The target is subtilisin-chymotrypsin inhibitor-2A, from the wheat group Triticinae.

Target sequence: MESGGATAGVGAEKNSWPEVVGLSSEEAKKKIIEHKPDASVHVVPADSFVTMDYNTGRVRVFVDSNDKVTKAPRIG

Starting nanobody: EVQLVESGGGLVQPGGSLRLSCAASGSIDSIKQQAWYRQAPGKGRELVAGILSSGRTKYADSVKGRFTISRDNAKNTLYLQMNSLRPEDTAVYYCAFGLTSRVTGGLSYYWGQGTLVTVSS

Modelled complex:
């Protein structure tokens, strides 16, 4: 029961996906969900203003007009 | 690492004006967006005005026509001109920069500590 205690984390949790830059939004979402199955993935045009709040369940994927990821997605 | 410092807050009567400044220091990479948020007592933090790297702006409906966001990119300074102030504009005002991080490759948000604006007769 207590095997998943507060000290289990050594900071190995993935919080960004630089490997998906240049991929399509669909490919990026796939890889993100593979690591974070409960992520709320938001595909957003790179030229859009976004809220500057922090949300641990959200991963935004910024794409250009060709649906290519322009910046490494990250939790937040 | 980036530090943001707001200034220009204070006490002002209804109908008055203030100009807020936000100076950014440290390693400023690629700016995606900059914004002013505010938080009134007992309320959540809300967007007041934002500006994209392209220069496009966005304003909360409650401040349109009264507030103007602007910036001086050479000085990495963001401004908020606040005119026709009302008691409901009373809040702590925060600036925020959304930057592309060289380390993580993604968008990172940096916040100032806030500057208090009180609009009261």
């Amino acid at each position: 029961m207590e095997s998943g205690g507060a000290t289990a984390g050594v900071g190995a949790e993935k919080n960004s996906w630089p490997e998906v830059v240049g991929l399509s939004s669909e490919e990026a979402k796939k890889k993100i969900i593979e690591h974070k199955p409960d992520a709320s993935v938001h595909v957003v045009p790179a030229d859009s203003f976004v809220t500057m709040d922090y949300n641990t369940g959200r991963v935004r994927v910024f794409v250009d007009s060709n649906d290519k990821v322009t910046k490494a997605p990250r939790i937040g | 690492e980036v530090q943001l410092v707001e200034s220009g807050g204070g006490l002002v009567q209804p109908g008055g004006s203030l100009r807020l400044s936000c100076a950014a220091s440290g390693s400023i990479d690629s700016i995606k967006q900059q914004a002013w948020y505010r938080q009134a007592p007992g309320k959540g933090r809300e967007l007041v005005a934002g500006i994209l790297s392209s220069g496009r702006t966005k304003y909360a409906d409650s401040v349109k026509g009264r507030f103007t966001i602007s910036r001086d990119n050479a000085k990495n300074t963001l401004y908020l001109q606040m005119n026709s102030l009302r008691p409901e504009d009373t809040a702590v005002y925060y600036c925020a920069f959304g930057l592309t991080s060289r380390v993580t490759g993604g968008l990172s948000y940096y916040w100032g500590q806030g500057t208090l604006v009180t609009v009261s007769s």

Every structure and every effect you will hear about was computed, the effects from interface scores, and none was measured by experiment.

## Round 1: Q33→V and Q34→F

Numbers run straight along each chain. Both swaps sat in the binder's CDR1. Q33's side chain hydrogen-bonded to the backbone of the target's V50 and packed against its M52, while Q34 had no steady contact. Together, the swaps appeared detrimental to binding, so the starting design stayed the current lead. Neither new residue could be placed reliably. Valine's side chain cannot hydrogen-bond, which may be part of the story, but the pair was never separated.

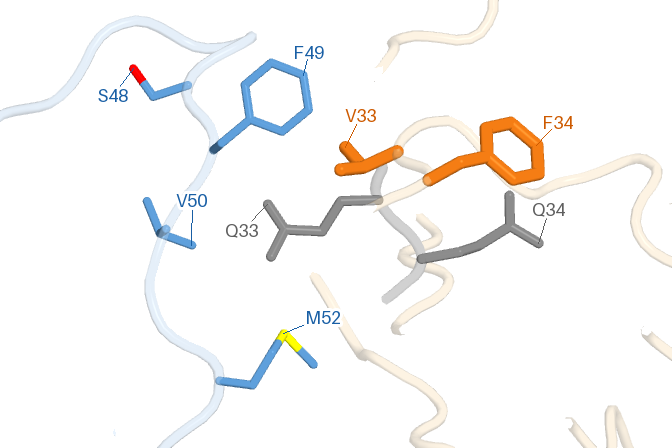
Close-up of Q33→V and Q34→F near the target's S48, F49, V50 and M52, with old side chains gray, new ones orange and target residues blue. In every panel, a dashed line is a polar contact in that particular model; only those that persist from model to model count as bonds in the text.

## Round 2: L52→Y

L52, in CDR2, lay against three residues of a target loop: D47, S48 and F49. The L52→Y variant was likely to bind the target less avidly than the current lead, so leucine stayed. The model gave no trustworthy position for the tyrosine, so its contacts can't be read. One inference is that a bulkier, more polar ring suits this spot less well than leucine's compact, greasy side chain.

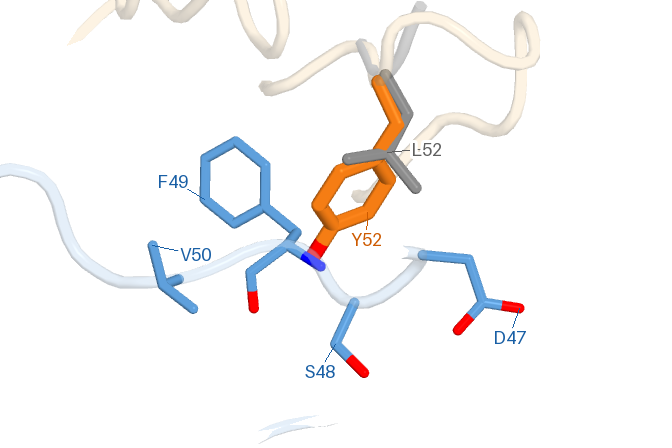
Close-up of L52→Y, the variant laid onto the earlier design's pose, with the target's D47, S48, F49 and V50.

## Round 3: T100→E and G105→N

Now to CDR3. T100 packed on the target's K71, and G105 shared a backbone-to-backbone hydrogen bond with A72. The short version for this pair: likely better binding, and it became the current lead. E100 still packed on K71 and added a salt bridge to it. N105 made only light contact with the target's K71, A72 and R74. Nearby, the binder's T104 gained a backbone hydrogen bond to R74, while S108 lost its own. Opposite charges meeting at K71 probably helped, though N105's share is unknown.

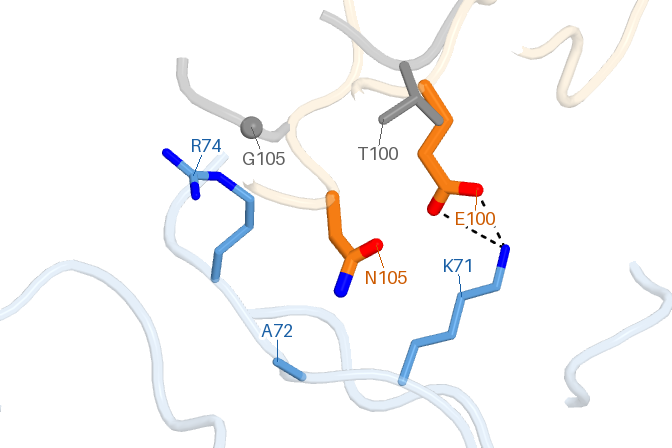
Close-up of T100→E and G105→N, the old binder laid onto the new pose, with the target's K71, A72 and R74.

## Round 4: G98→A

G98, also in CDR3, only grazed the target's M52. The swap to alanine appeared beneficial to binding and was carried forward. A98 packed properly against M52, and the binder's Q33 now packed on V50 as well. The likely reason is modest: a small nonpolar group gave methionine something to rest on where glycine had no side chain at all.

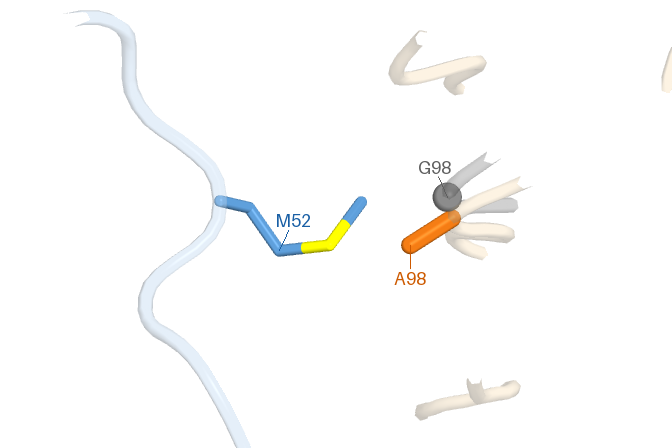
Close-up of G98→A beside the target's M52.

## Round 5: A98→F

Same position, much larger side chain. A98 was packing on the target's M52. The A98→F variant was likely to bind the target far less avidly than the current lead, and alanine was kept. F98 did touch both V50 and M52, but the whole binding pose shifted. That suggests the ring was too big for the space, so more contact at this one residue came at the expense of the overall fit.

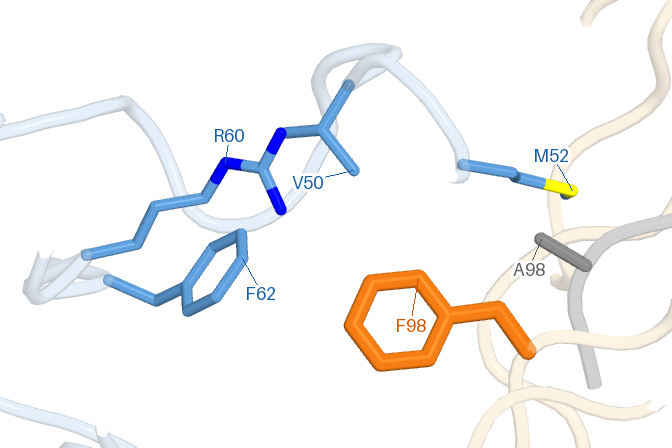
Close-up of A98→F with the target's V50, M52, R60 and F62.

## Round 6: K58→S and E100→P

K58, in CDR2, packed on the target's F49. E100 held K71 through packing and a salt bridge. The short version for this pair: likely much worse binding, and the lead stood. S58 still packed on F49, but P100 had no steady contact with the target. N105 picked up contacts with R74, and R56 packed on D47, evidently without making up the difference. Proline carries no charge to offer K71, a plausible cause, though the serine can't be cleared.

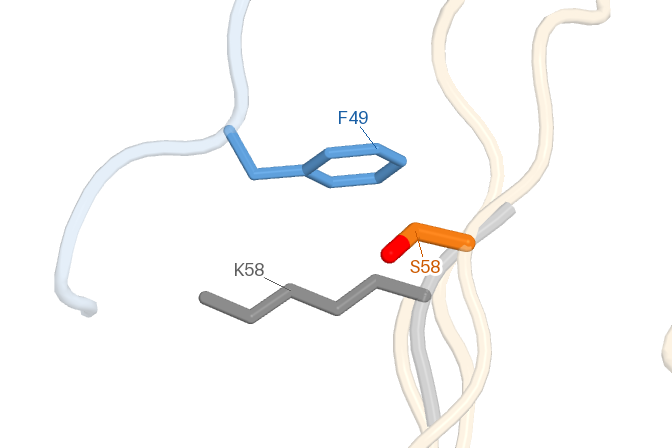
Close-up of K58→S beside the target's F49.

## Round 7: Q34→M, N105→D and G106→K

Three swaps at once. Q34 had no steady contact, N105 lightly touched the target's K71, A72 and R74, and G106 brushed R74. Together they appeared beneficial to binding, and all three joined the current lead. D105 now packed on K71 and A72, and its side chain hydrogen-bonded to A72's backbone. K106 packed on R74, while M34 still touched nothing steadily. Y109 lost a hydrogen bond to D53's backbone. An acid near K71 makes sense by charge, but this round alone can't divide the credit.

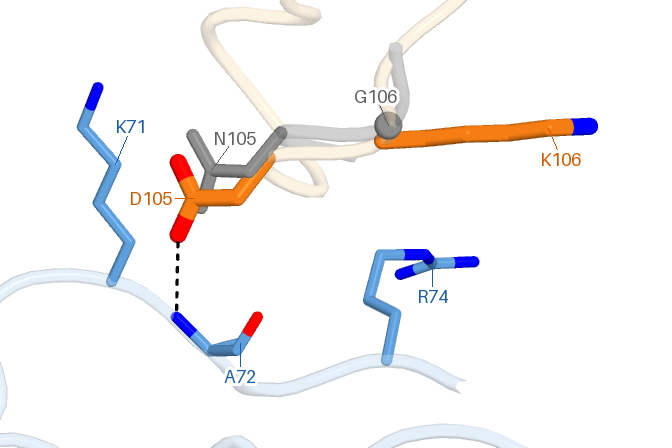
Close-up of N105→D and G106→K with the target's K71, A72 and R74.

## Round 8: K58→R

Back to CDR2, where K58 packed on the target's F49. The K58→R variant was likely to bind the target about as well as the current lead, so lysine was retained. R58 packed on F49 too. Both are long, positively charged side chains, so it's reasonable that one could stand in for the other.

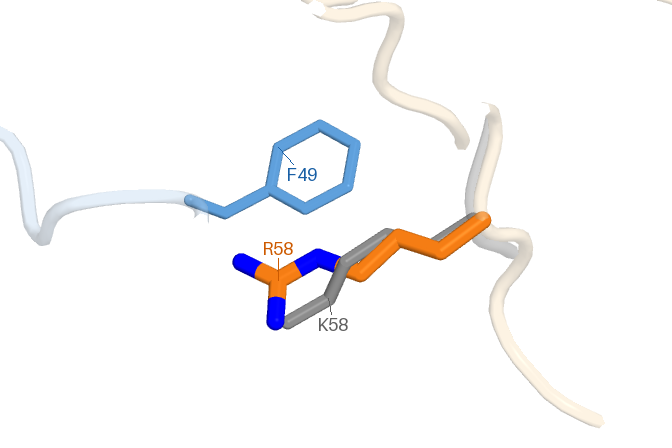
Close-up of K58→R beside the target's F49.

## Round 9: T57→I and A98→G

T57, in CDR2, grazed the target's F49, and A98 packed on M52. The short version for this pair: likely much worse binding, so neither swap was kept. I57 grazed F49 just as before, while G98 fell back to a light touch on M52. The binder's A96 packed on M52 instead, but R56 lost its salt bridge with D47. Losing alanine's nonpolar contact fits what round 4 suggested, though the isoleucine may have contributed.

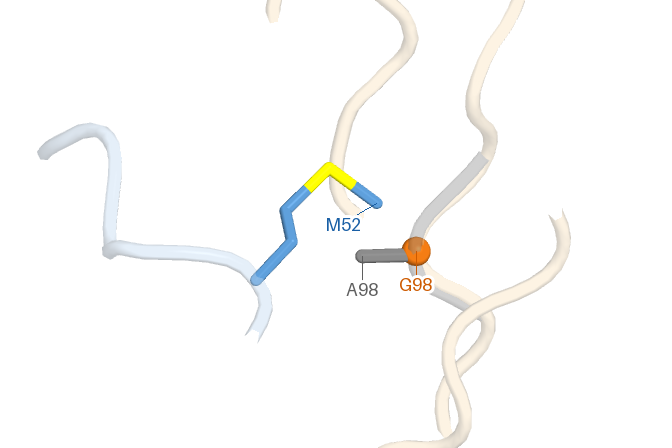
Close-up of A98→G beside the target's M52.

## Round 10: K32→E, T104→W and Y109→I

K32, in CDR1, hydrogen-bonded to the backbone of the target's S48 and packed on V50 and F62. In CDR3, T104's backbone hydrogen-bonded to R74, and Y109 packed on M52 and D53 while hydrogen-bonding to R60. The trio appeared severely detrimental to binding, and the lead was unchanged. E32 paired with K71 instead, W104 merely grazed N15, and I109 kept its packing but not the bond to R60. E100 turned to R74, and D105 lost its main contacts. Isoleucine has no polar group to replace tyrosine's bond, one likely cost among several.

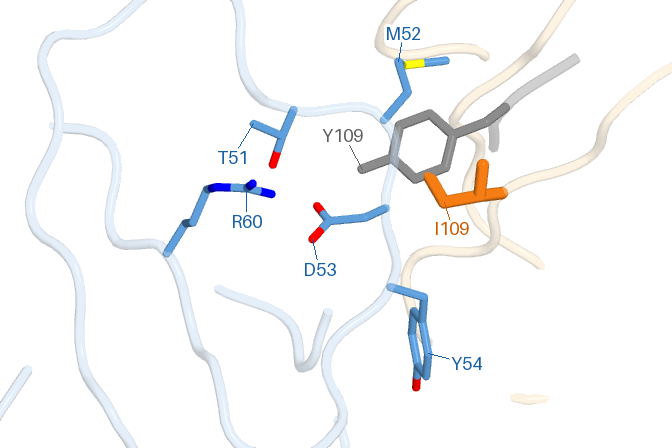
Close-up of Y109→I with the target's T51, M52, D53, Y54 and R60.

## Round 11: K106→R

K106, in CDR3, packed on the target's R74. The K106→R variant was likely to bind the target about as well as the current lead, so lysine stayed. R106 packed on R74 as well, with like charges close together, which was already true of lysine. Similar length and the same charge probably explain the similar result.

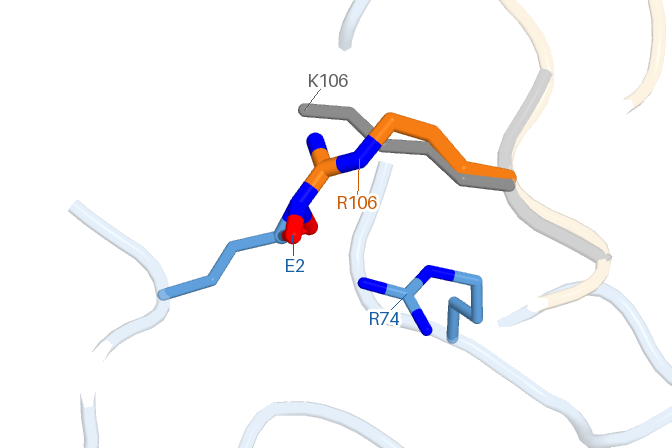
Close-up of K106→R with the target's E2 and R74.

## Round 12: A96→M

A96, in CDR3, lightly touched the target's M52. The short version for A96→M: likely much worse binding, and alanine remained. The methionine had no dependable placement, so there are no contacts to interpret. Its extra bulk may simply not have fitted, as with the phenylalanine at 98.

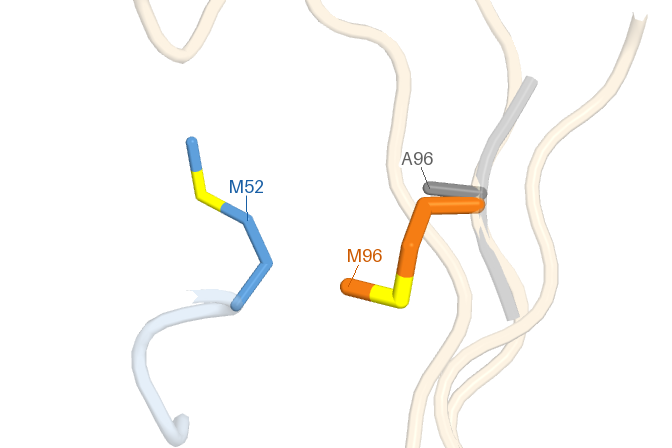
Close-up of A96→M beside the target's M52.

## Round 13: R56→Y and D105→K

R56, in CDR2, formed a salt bridge with the target's D47. D105 packed on K71 and A72 and hydrogen-bonded to A72's backbone. The pair appeared strongly detrimental to binding, and was dropped. Neither new side chain was positioned with confidence. On charge alone, Y56 gives up a partner for D47, and K105 brings a positive charge towards K71. Either could have hurt.

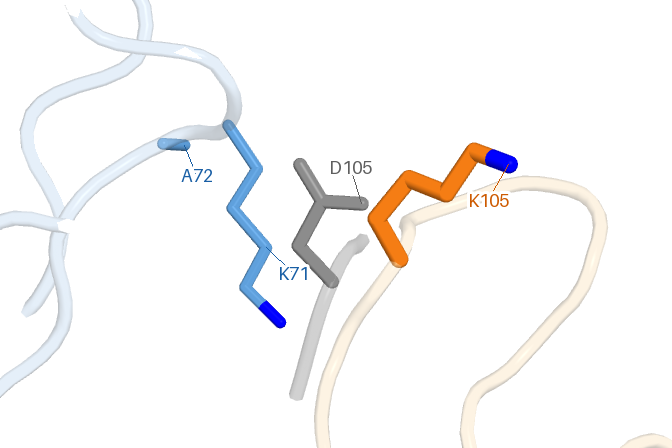
Close-up of D105→K with the target's K71 and A72.

## Round 14: F97→H

F97, in CDR3, only grazed the target's M52. The F97→H variant was nonetheless likely to bind the target far less avidly than the current lead, so phenylalanine was kept. H97 grazed M52 in the same way, while the binder's Q33 stopped packing there. That seems too little to account for so large a drop, and the contacts don't explain the rest.

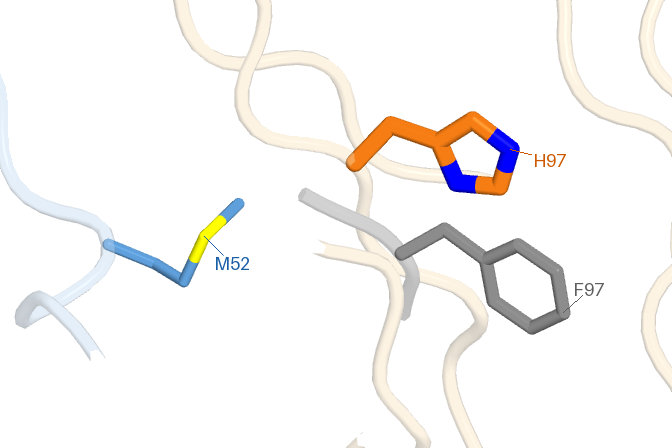
Close-up of F97→H beside the target's M52.

## Round 15: L52→Y and R56→I

The tyrosine from round 2 returned with company. L52 packed on the target's D47, S48 and F49, and R56 held D47 by a salt bridge. The short version for this pair: likely much worse binding, with the lead untouched. Again, neither new residue had a reliable pose. L52→Y had looked unfavorable alone, and isoleucine has no charge to pair with D47, so both may have counted.

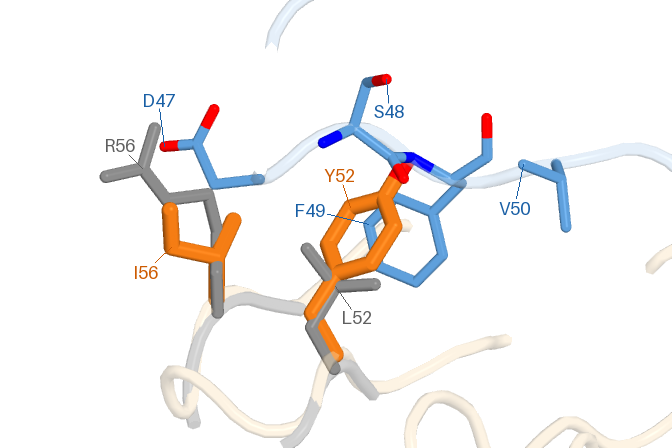
Close-up of L52→Y and R56→I, the variant laid onto the earlier design's pose, with the target's D47, S48, F49 and V50.

## Round 16: E100→Q and L107→D

E100 packed on the target's K71 and formed a salt bridge with it, while L107 lightly touched V50 and R60. Together the swaps appeared highly detrimental to binding, and the lead held. Q100 only brushed K71, and D107 had no steady contact. K32 also lost its bond to S48's backbone. Glutamine is polar but uncharged, so the salt bridge was gone; how much the aspartate added is unclear.

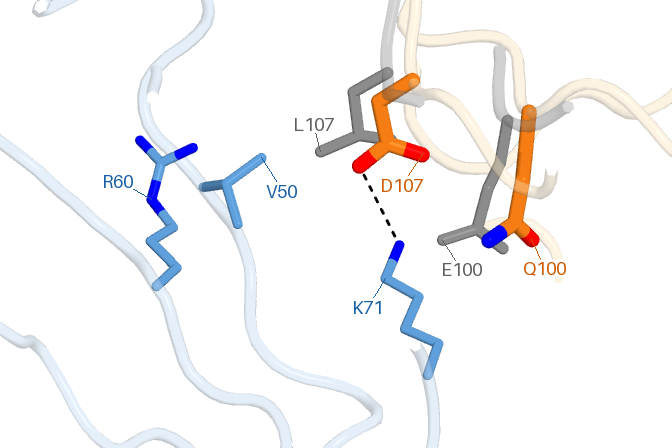
Close-up of E100→Q and L107→D with the target's V50, R60 and K71.

## Round 17: T104→D

T104's backbone hydrogen-bonded to the target's R74. The T104→D variant was likely to bind the target about as well as the current lead, so threonine stayed. D104 kept that backbone bond and added a salt bridge with R74. The contacts don't say why this brought no predicted gain.

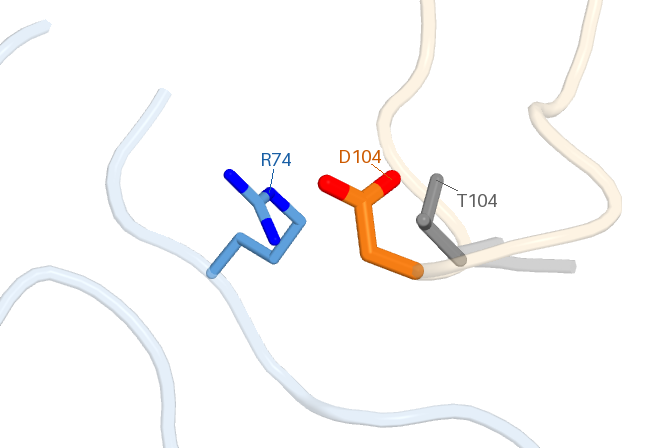
Close-up of T104→D beside the target's R74.

## Round 18: K106→G

K106 packed on the target's R74. The short version for K106→G: likely worse binding, so lysine was kept. G106 barely reached R74. With no side chain, glycine had little to pack with, which supports a real share for lysine in round 7's gain.

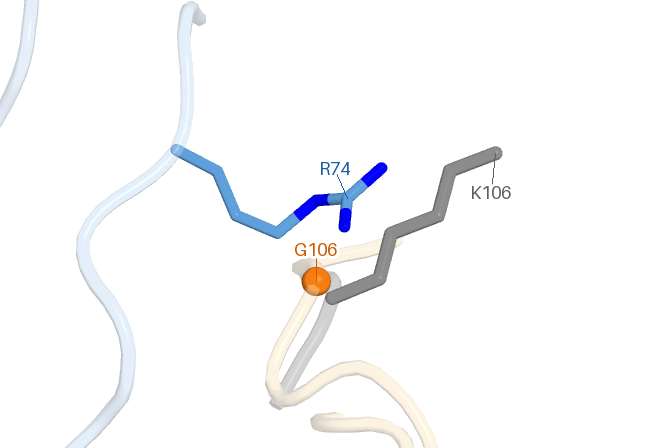
Close-up of K106→G beside the target's R74.

## The overall best

The lead from round 7 was never displaced. It carried Q34→M, G98→A, T100→E, G105→D and G106→K, and was predicted to bind far better than the starting design, through an interface modelled with moderate confidence.

Final design: EVQLVESGGGLVQPGGSLRLSCAASGSIDSIKQMAWYRQAPGKGRELVAGILSSGRTKYADSVKGRFTISRDNAKNTLYLQMNSLRPEDTAVYYCAFALESRVTDKLSYYWGQGTLVTVSS

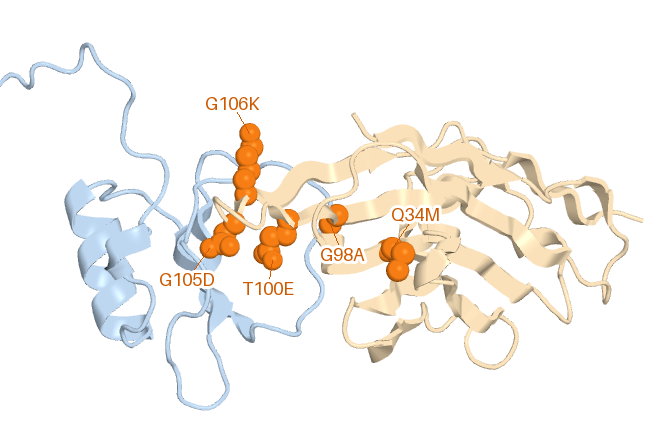
The whole final complex, with the target pale blue, the binder pale orange, and side chains that differ from the start as orange spheres.

## What this target wants from a binder

The predictions favored acids facing the target's K71: glutamate at 100 and aspartate at 105. Replacements there did badly, though always alongside other swaps. At 106, the single swaps were clearer: a long basic side chain suited R74's surroundings, and glycine did not.

Around M52, they favored alanine at 98, larger than glycine but far smaller than phenylalanine. Alanine at 96 and phenylalanine at 97 were also best left alone. Leucine at 52 suited the D47–F49 loop better than tyrosine, and lysine or arginine at 58 served equally well against F49.

More tentatively, they favored keeping Q33, K32 and Y109 for their hydrogen bonds and R56 for its pairing with D47, since those were changed only in combinations. What to avoid is bulk beside M52, and probably the loss of charge opposite K71 or D47. An added salt bridge, as at 104, shouldn't be assumed to help.